Nanobody design against a Nudix hydrolase domain-containing protein from Bacillota

Target sequence: MKRDFAVAVKAIIVNKDKVLLLHRSKKEMESSYINRREPWDLPGGGLRFFENCPNGLLREIEEETGIIAKIIEPFNVYDVIKSNIHLTIITYICECDTYNVYLSSEHDAFYWLTLDEVRNSNIPKWLKREFEAALKKLK

Starting nanobody, numbered sequentially rather than by an antibody scheme: QVQLVESGGGLVQPGRSLRLSCAASGYSISPYIMAWYRQAPGKQRELVASITSRGSTNYADSVKGRFTISRDNGKNTVYLQMNSLKPEDTAVYYCNVEGLNYWGQGTQVTVSS

Structure prediction before any mutation:
């Protein structure tokens, strides 16, 4: 049985008092063999073989959102382990100076959320905690 | 704060049409997924239709072909055109920004002969 390893990089992008949240398109969720159920997402994606984390992250952010971001620091590391793939995900805190977002076909909506909106949302608790920590850190 | 105000409900005979409106204030709806939900007495609130920022729509099976969701970002408003209404469409209809837990008072739609 084939078993692959991969690394993905994700961004918590902060602009002033807001964080960027994405919503995955229906087509993207249907084609995903890793996660078909969770529509809420962060900018980011898989690293290419010859690509380091910062370059891969900045590439994915620009491709998915049109944002030219500044990486502040790595924030969290976690894993998604399935029968045929072990995916390690590295989350970074990033900044930008625009609210303009131009989505790729992978996403069909974006949300700039304040801390109060994060708390009063239906997004997963783990994502709320990450957004809250990032917003507080960059005050 | 985000405020959503639904209007356009009423009492109508089966087979007739209604157009619901949802006016948003306090923020622009243009980047968001907007949705209509309904709740009949004694039942759970259910999704009726949604529309993405790019205009892609999704509908509950019970309303496909009869209801049309649309948006006018310039007026910060979402619409639900309800055609060929049936008694089982009777409910309070709510609009909502998908993913956010803000609900208005809703608008009553009653379909009765």
């Amino acid at each position: 049985m084939k078993r692959d390893f991969a690394v993905a990089v994700k961004a918590i992008i902060v602009n002033k008092d807001k964080v960027l949240l994405l919503h995955r398109s229906k087509k993207e969720m249907e084609s995903s063999y890793i996660n078909r159920r969770e529509p809420w997402d962060l900018p980011g994606g898989g690293l290419r073989f010859f690509e380091n984390c910062p370059n891969g992250l900045l590439r994915e952010i620009e491709e998915e959102t049109g944002i030219i971001a500044k990486i502040i620091e790595p924030f969290n590391v976690y894993d998604v382990i399935k029968s045929n793939i072990h995916l390690t995900i590295i989350t970074y805190i990033c900044e930008c100076d625009t609210y303009n977002v131009y989505l790729s076909s992978e996403h069909d909506a974006f949300y700039w959320l304040t801390l109060d909106e994060v708390r009063n949302s239906n997004i997963p608790k783990w994502l709320k905690r990450e957004f809250e920590a990032a917003l507080k850190k960059l005050k | 704060q985000v405020q959503l105000v639904e209007s356009g409900g009423g009492l109508v005979q089966p087979g007739r049409s209604l157009r619901l409106s949802c006016a948003a204030s306090g923020y622009s709806i243009s980047p968001y997924i907007m949705a209509w939900y309904r709740q009949a007495p004694g039942k759970q609130r259910e999704l009726v239709a949604s529309i993405t920022s790019r205009g892609s729509t999704n509908y509950a099976d019970s309303v496909k072909g009869r209801f049309t969701i649309s948006r006018d970002n310039g007026k910060n408003t979402v619409y639900l055109q309800m055609n060929s209404l049936k008694p089982e469409d009777t409910a309070v209809y709510y609009c909502n920004v998908e993913g956010l837990n803000y609900w208005g008072q809703g608008t009553q739609v009653t379909v009765s002969s």

All structures and outcomes here were computed, reflecting the predicted quality of the interface without any experimental support.

1. Y32D/G99S, in CDR1 and CDR3, was strongly disfavored by the calculation relative to the starting design, which remained the baseline. Binder Y32 had rested against target Y111, and G99 had formed a main-chain hydrogen bond with target N122. The variant could not be placed reliably. Trading an aromatic ring for a carboxylate beside target Y111 may have been costly, but the two mutations were not separated.

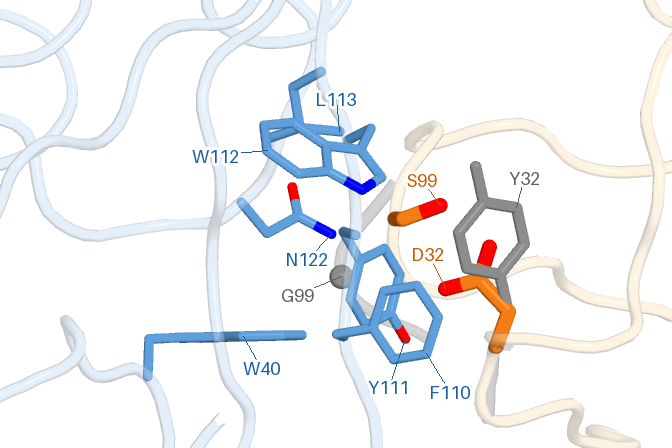
Y32D/G99S laid onto the baseline pose near target F110, Y111 and N122, with old side chains gray, new ones orange and target residues blue. In every panel, a dashed line is a polar contact in that particular model; only those that persist from model to model count as bonds in the text.

2. E98M/G99F, both in CDR3, was heavily disfavored. The original residues had used their backbones to hydrogen-bond with target Y111 and N122, respectively, and no dependable binding mode emerged after the change. A phenyl ring may have been too large for the space at glycine, although the methionine could also have contributed.

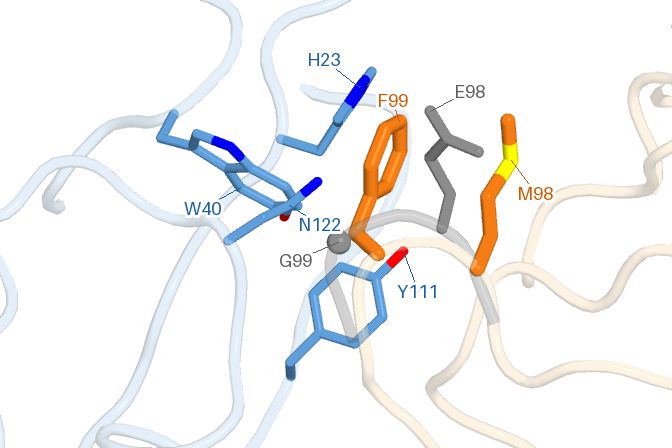
E98M/G99F beside target H23, W40, Y111 and N122.

3. Y32H, in CDR1, was favored and became the baseline. Histidine kept the contact that tyrosine had made with target Y111 and added a hydrogen bond to the backbone of target F110. A smaller ring with polar nitrogens plausibly suited a strand offering both an aromatic side chain and accessible backbone. Elsewhere, binder S53 gained contact with target A109, while binder N101 lost its main-chain bond to target N120.

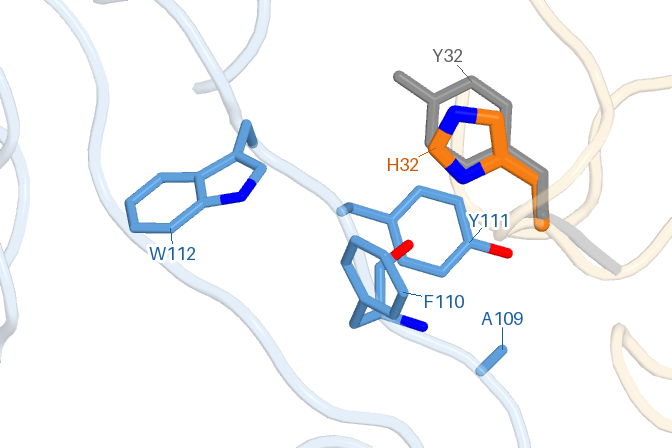
Y32H beside target A109, F110, Y111 and W112.

4. E98I, in CDR3, was disfavored. Isoleucine preserved the backbone hydrogen bond to target Y111 and added nonpolar contact with target W40. Binder N101 recovered its bond to target N120, and binder S53 exchanged its contact with target A109 for a hydrogen bond to target D108. These changes, mostly gains, did not explain the result.

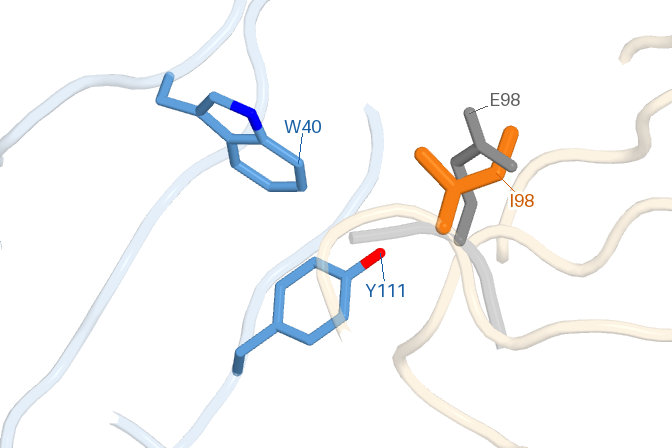
E98I with target W40 and Y111.

5. T52R, in CDR2, was disfavored by a wide margin. Threonine had sat against target D108, whereas the arginine variant had no trustworthy placement. A positive charge near an aspartate can look attractive, but the long side chain may not have fitted where the compact threonine did.

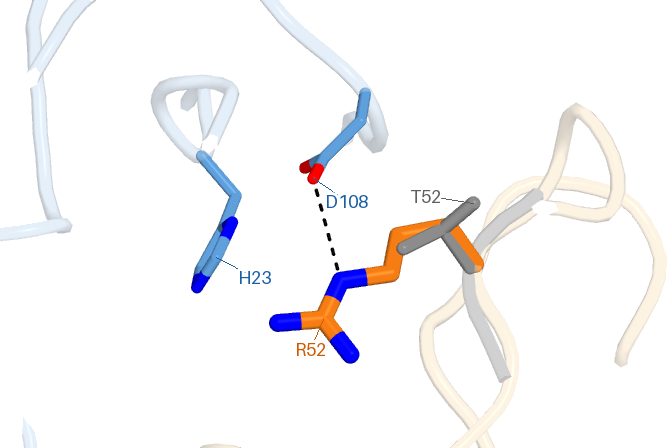
T52R near target H23 and D108.

6. V97L, in CDR3, was disfavored by the calculation. Valine had only grazed target Y111, and the longer leucine made fuller contact with it. Binder S53 and N101 gained hydrogen bonds to the target backbone, while S53 lost contact with target A109. The contacts offered no clear reason for the decline, and as in trial 4, added hydrophobic contact did not bring a better prediction.

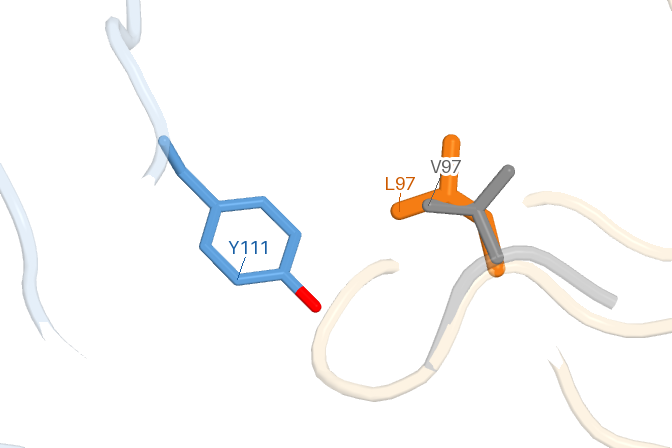
V97L next to target Y111.

7. S53K/Y102R, in CDR2 and CDR3, was strongly disfavored. Binder S53 had made a main-chain hydrogen bond with target D108 and touched A109, while binder Y102 had lain against target E117 and hydrogen-bonded to it. No reliable complex was predicted, despite the placement of basic residues near acidic ones. Crowding at position 53 or loss of the tyrosine ring could have been responsible.

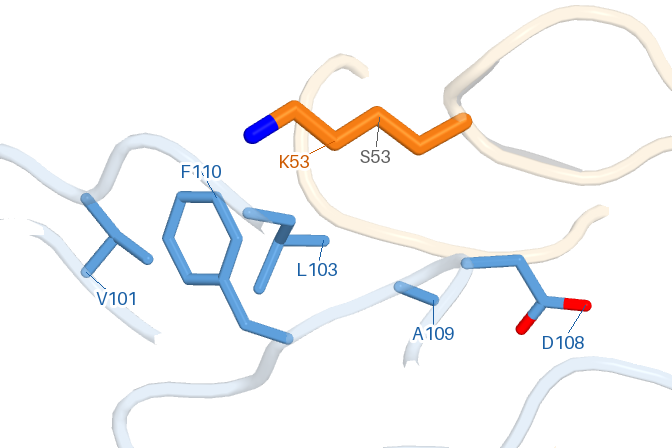
S53K laid onto the baseline pose near target L103, D108, A109 and F110.

8. G99P, in CDR3, was strongly favored and joined Y32H in the baseline. Proline retained glycine's main-chain hydrogen bond with target N122, and its ring settled among target L21, W40, Y111 and I123. It probably filled a hydrophobic pocket that glycine had left empty, and it may also have stiffened the loop. Binder N101 gained backbone hydrogen bonding with target N120, although binder L100 lost contact with target Y111 and L113.

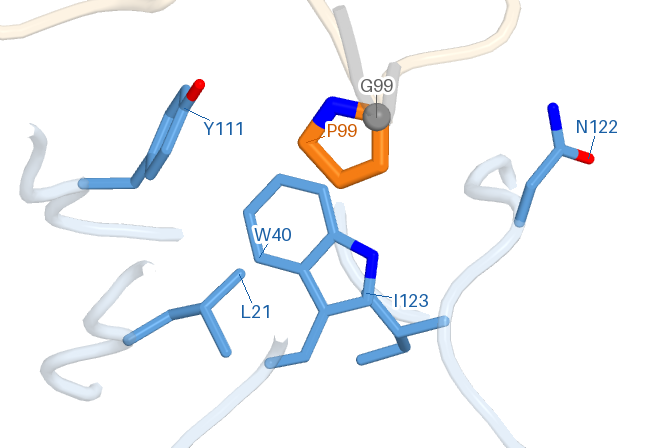
G99P with target L21, W40, Y111, N122 and I123.

9. P31D/I33V, both in CDR1, was neither favored nor disfavored and was not carried forward. Like proline, aspartate lay against target F110 and shared a main-chain hydrogen bond with it. Valine kept isoleucine's contact with target H23 and its backbone bond to target Y111, but no longer reached A109. The pair may have been tolerated because these backbone bonds did not require a particular side chain.

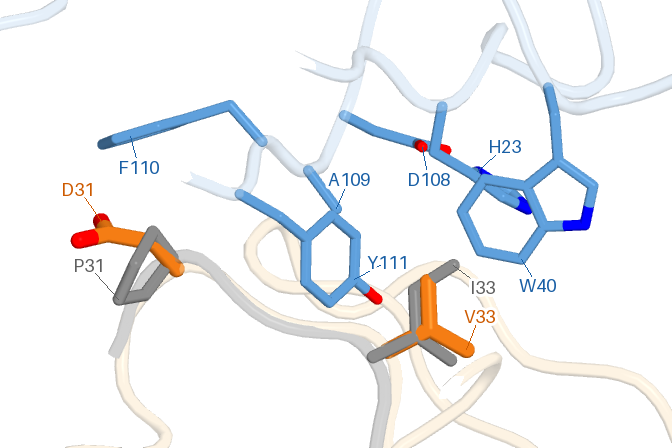
P31D/I33V near target H23, A109, F110 and Y111.

10. N101D/Y102D, at the end of CDR3, was sharply disfavored. Binder N101 had touched target N120 and hydrogen-bonded to it through the backbone, and Y102 had leaned on target E117 and N120. The variant gave no credible docked structure. Repulsion between the new carboxylates and target D116 and E117 was a plausible cause, as was the loss of aromatic surface.

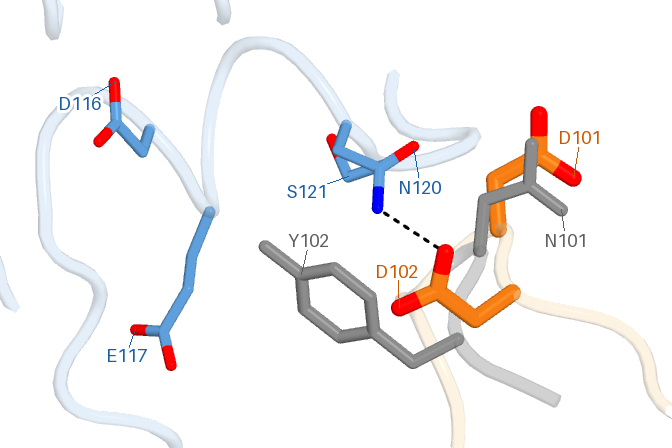
N101D/Y102D beside target D116, E117, N120 and S121.

11. P31M/R54S, in CDR1 and CDR2, was strongly disfavored. Methionine preserved proline's contacts with target F110. Arginine had hydrogen-bonded to the backbone of target L103, S104 and H107 and rested on D108, whereas serine lost those bonds and only brushed D108. The contacts suggested that serine was too short to reach this target loop, though neither mutation was tested alone.

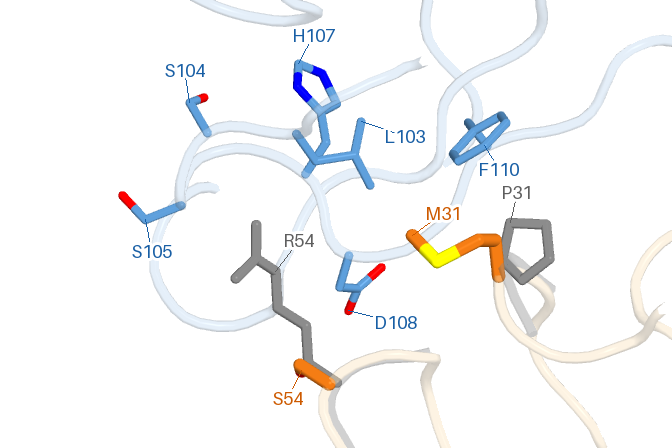
P31M/R54S with target L103, S104, H107, D108 and F110.

12. P99Y/L100Y, in CDR3, was heavily disfavored by the calculation. Proline had occupied the pocket formed by target L21, W40, Y111 and I123, and leucine had touched target E117. With two tyrosines, the binder could not be positioned with any certainty. Together with trial 2, this suggested that an aromatic ring was too large at position 99, although both trials carried a second mutation.

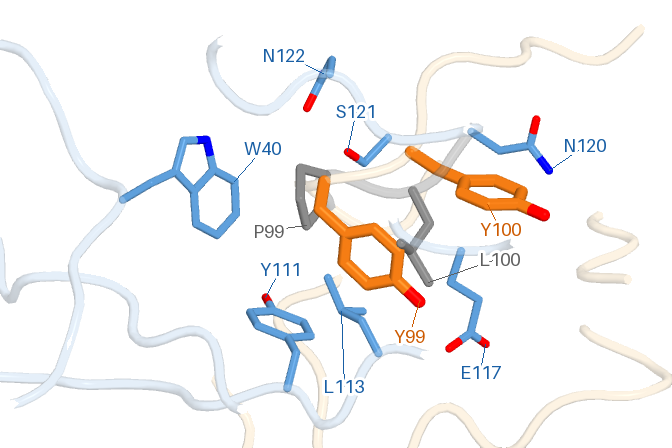
P99Y/L100Y near target W40, Y111, L113, E117 and N122.

13. P31S/R54K, in CDR1 and CDR2, was favored, and both mutations entered the baseline. Serine kept the existing contacts with target F110 and added a hydrogen bond from its hydroxyl to that residue's backbone. Lysine gave up arginine's bond to target L103, but still bonded to the backbone of target S104 and H107 and lay against D108. Unlike serine in trial 11, it remained a long, positively charged donor suited to loop carbonyls. The gain could not be assigned to either mutation alone.

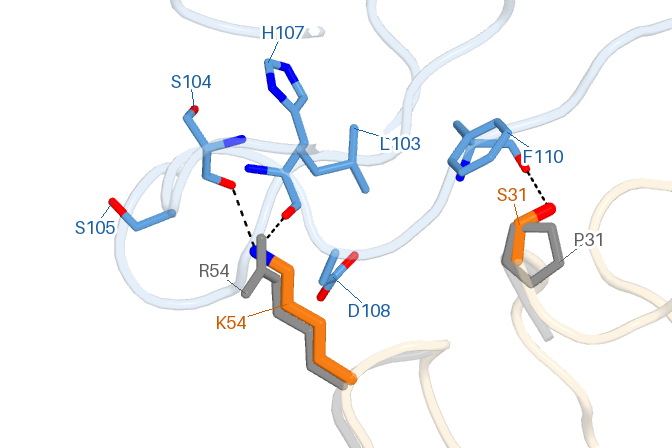
P31S/R54K with target L103, S104, H107, D108 and F110.

14. L100A, in CDR3, was disfavored by a large margin. Leucine had rested against target E117, while alanine made only glancing contact with target N120 and S121. Neighboring binder N101 also lost its main-chain bond with target N120. The leucine's bulk probably helped seat this part of CDR3 against the target helix.

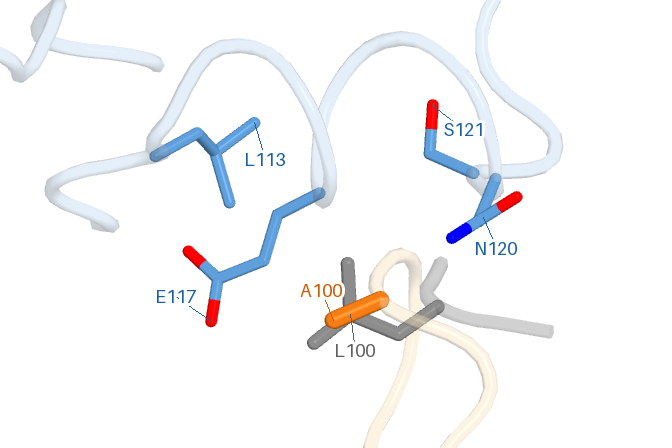
L100A beside target L113, E117, N120 and S121.

15. I33L, in CDR1, left the prediction essentially unchanged, and the baseline kept isoleucine. Leucine maintained the contact with target H23 and the backbone bond to target Y111, but lost contact with target A109. As in trial 9, reaching A109 from this position appeared dispensable.

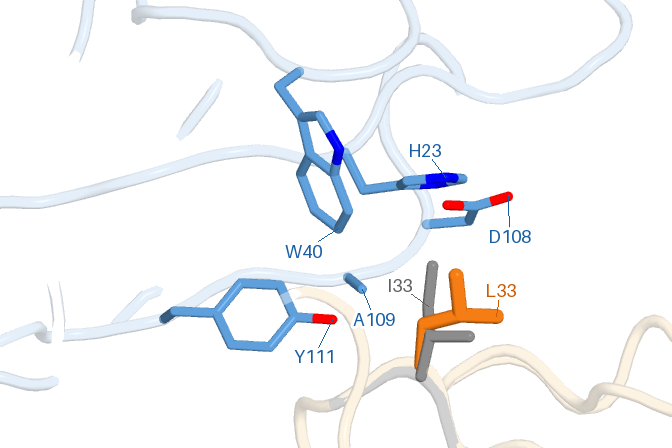
I33L near target H23, W40, A109 and Y111.

16. I33V/S53A, in CDR1 and CDR2, was favored by the calculation and became the baseline. Valine again held on to target H23 and Y111 while giving up A109. Alanine lost serine's side-chain hydrogen bond to target D108, kept the main-chain one and made contact with target A109. Binder K54 also gained a main-chain bond with target D108 and contact with L103. The two smaller side chains may have let CDR2 settle more snugly against the strand, but S53A was never tested alone.

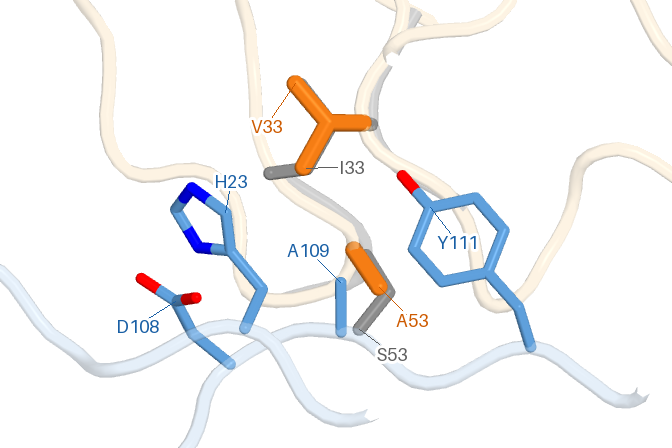
I33V/S53A with target H23, D108, A109 and Y111.

17. V33T, in CDR1, was strongly disfavored. Threonine kept the backbone bond to target Y111 but lost the contact with target H23 that valine, isoleucine and leucine had all made. Hydrogen bonds from binder K54 to target D108 and from binder Y102 to target E117 also disappeared, despite some new CDR3 contacts with target W40 and N120. Since threonine and valine are similar in size, replacing a methyl with a polar hydroxyl was the likely cause.

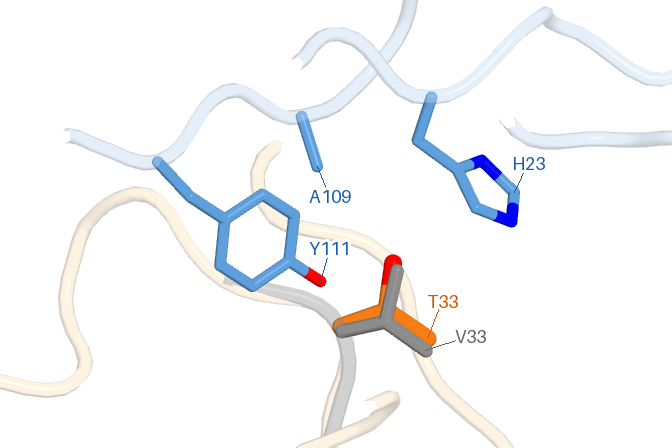
V33T beside target H23, A109 and Y111.

The best design came from trial 16 and carried P31S/Y32H/I33V/S53A/R54K/G99P. The calculation strongly favored it over the starting nanobody and predicted its interface with confidence.

Final sequence: QVQLVESGGGLVQPGRSLRLSCAASGYSISSHVMAWYRQAPGKQRELVASITAKGSTNYADSVKGRFTISRDNGKNTVYLQMNSLKPEDTAVYYCNVEPLNYWGQGTQVTVSS

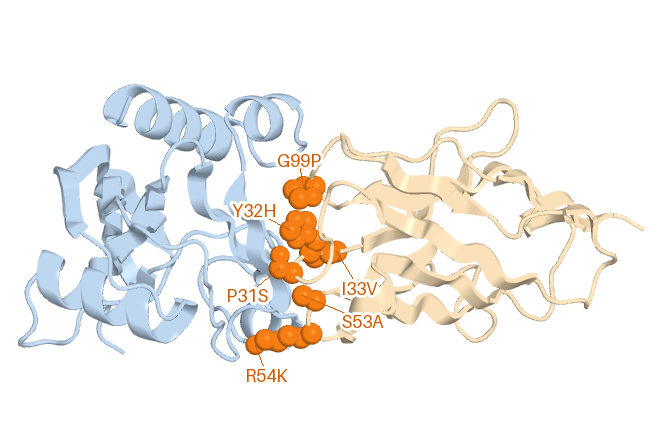
The whole final complex, with the target pale blue, the binder pale orange and side chains that differ from the start as orange spheres.

The predictions favored a binder that hydrogen-bonded through its backbone along the target strand from D108 to Y111, with modestly sized side chains around those bonds. In CDR1, this meant histidine at 32 beside target F110 and Y111, and an aliphatic residue at 33 against target H23. Position 31 kept its contacts with every side chain tried, and serine added a hydrogen bond. In CDR2, the preferred combination was compact residues at 52 and 53 with a long, basic donor at 54 reaching the target backbone at S104 and H107.

In CDR3, the largest predicted gain came from proline at 99, in the pocket lined by target L21, W40, Y111 and I123. The calculation also favored keeping binder V97, E98 and L100, along with the N101 and Y102 pair facing the target helix. It disfavored threonine at 33, arginine at 52 and alanine at 100. On the weaker evidence of paired mutations, it also argued against aspartate at 32, lysine at 53 with arginine at 102, a short side chain at 54, aromatic rings at 99 and acidic residues at 101 and 102.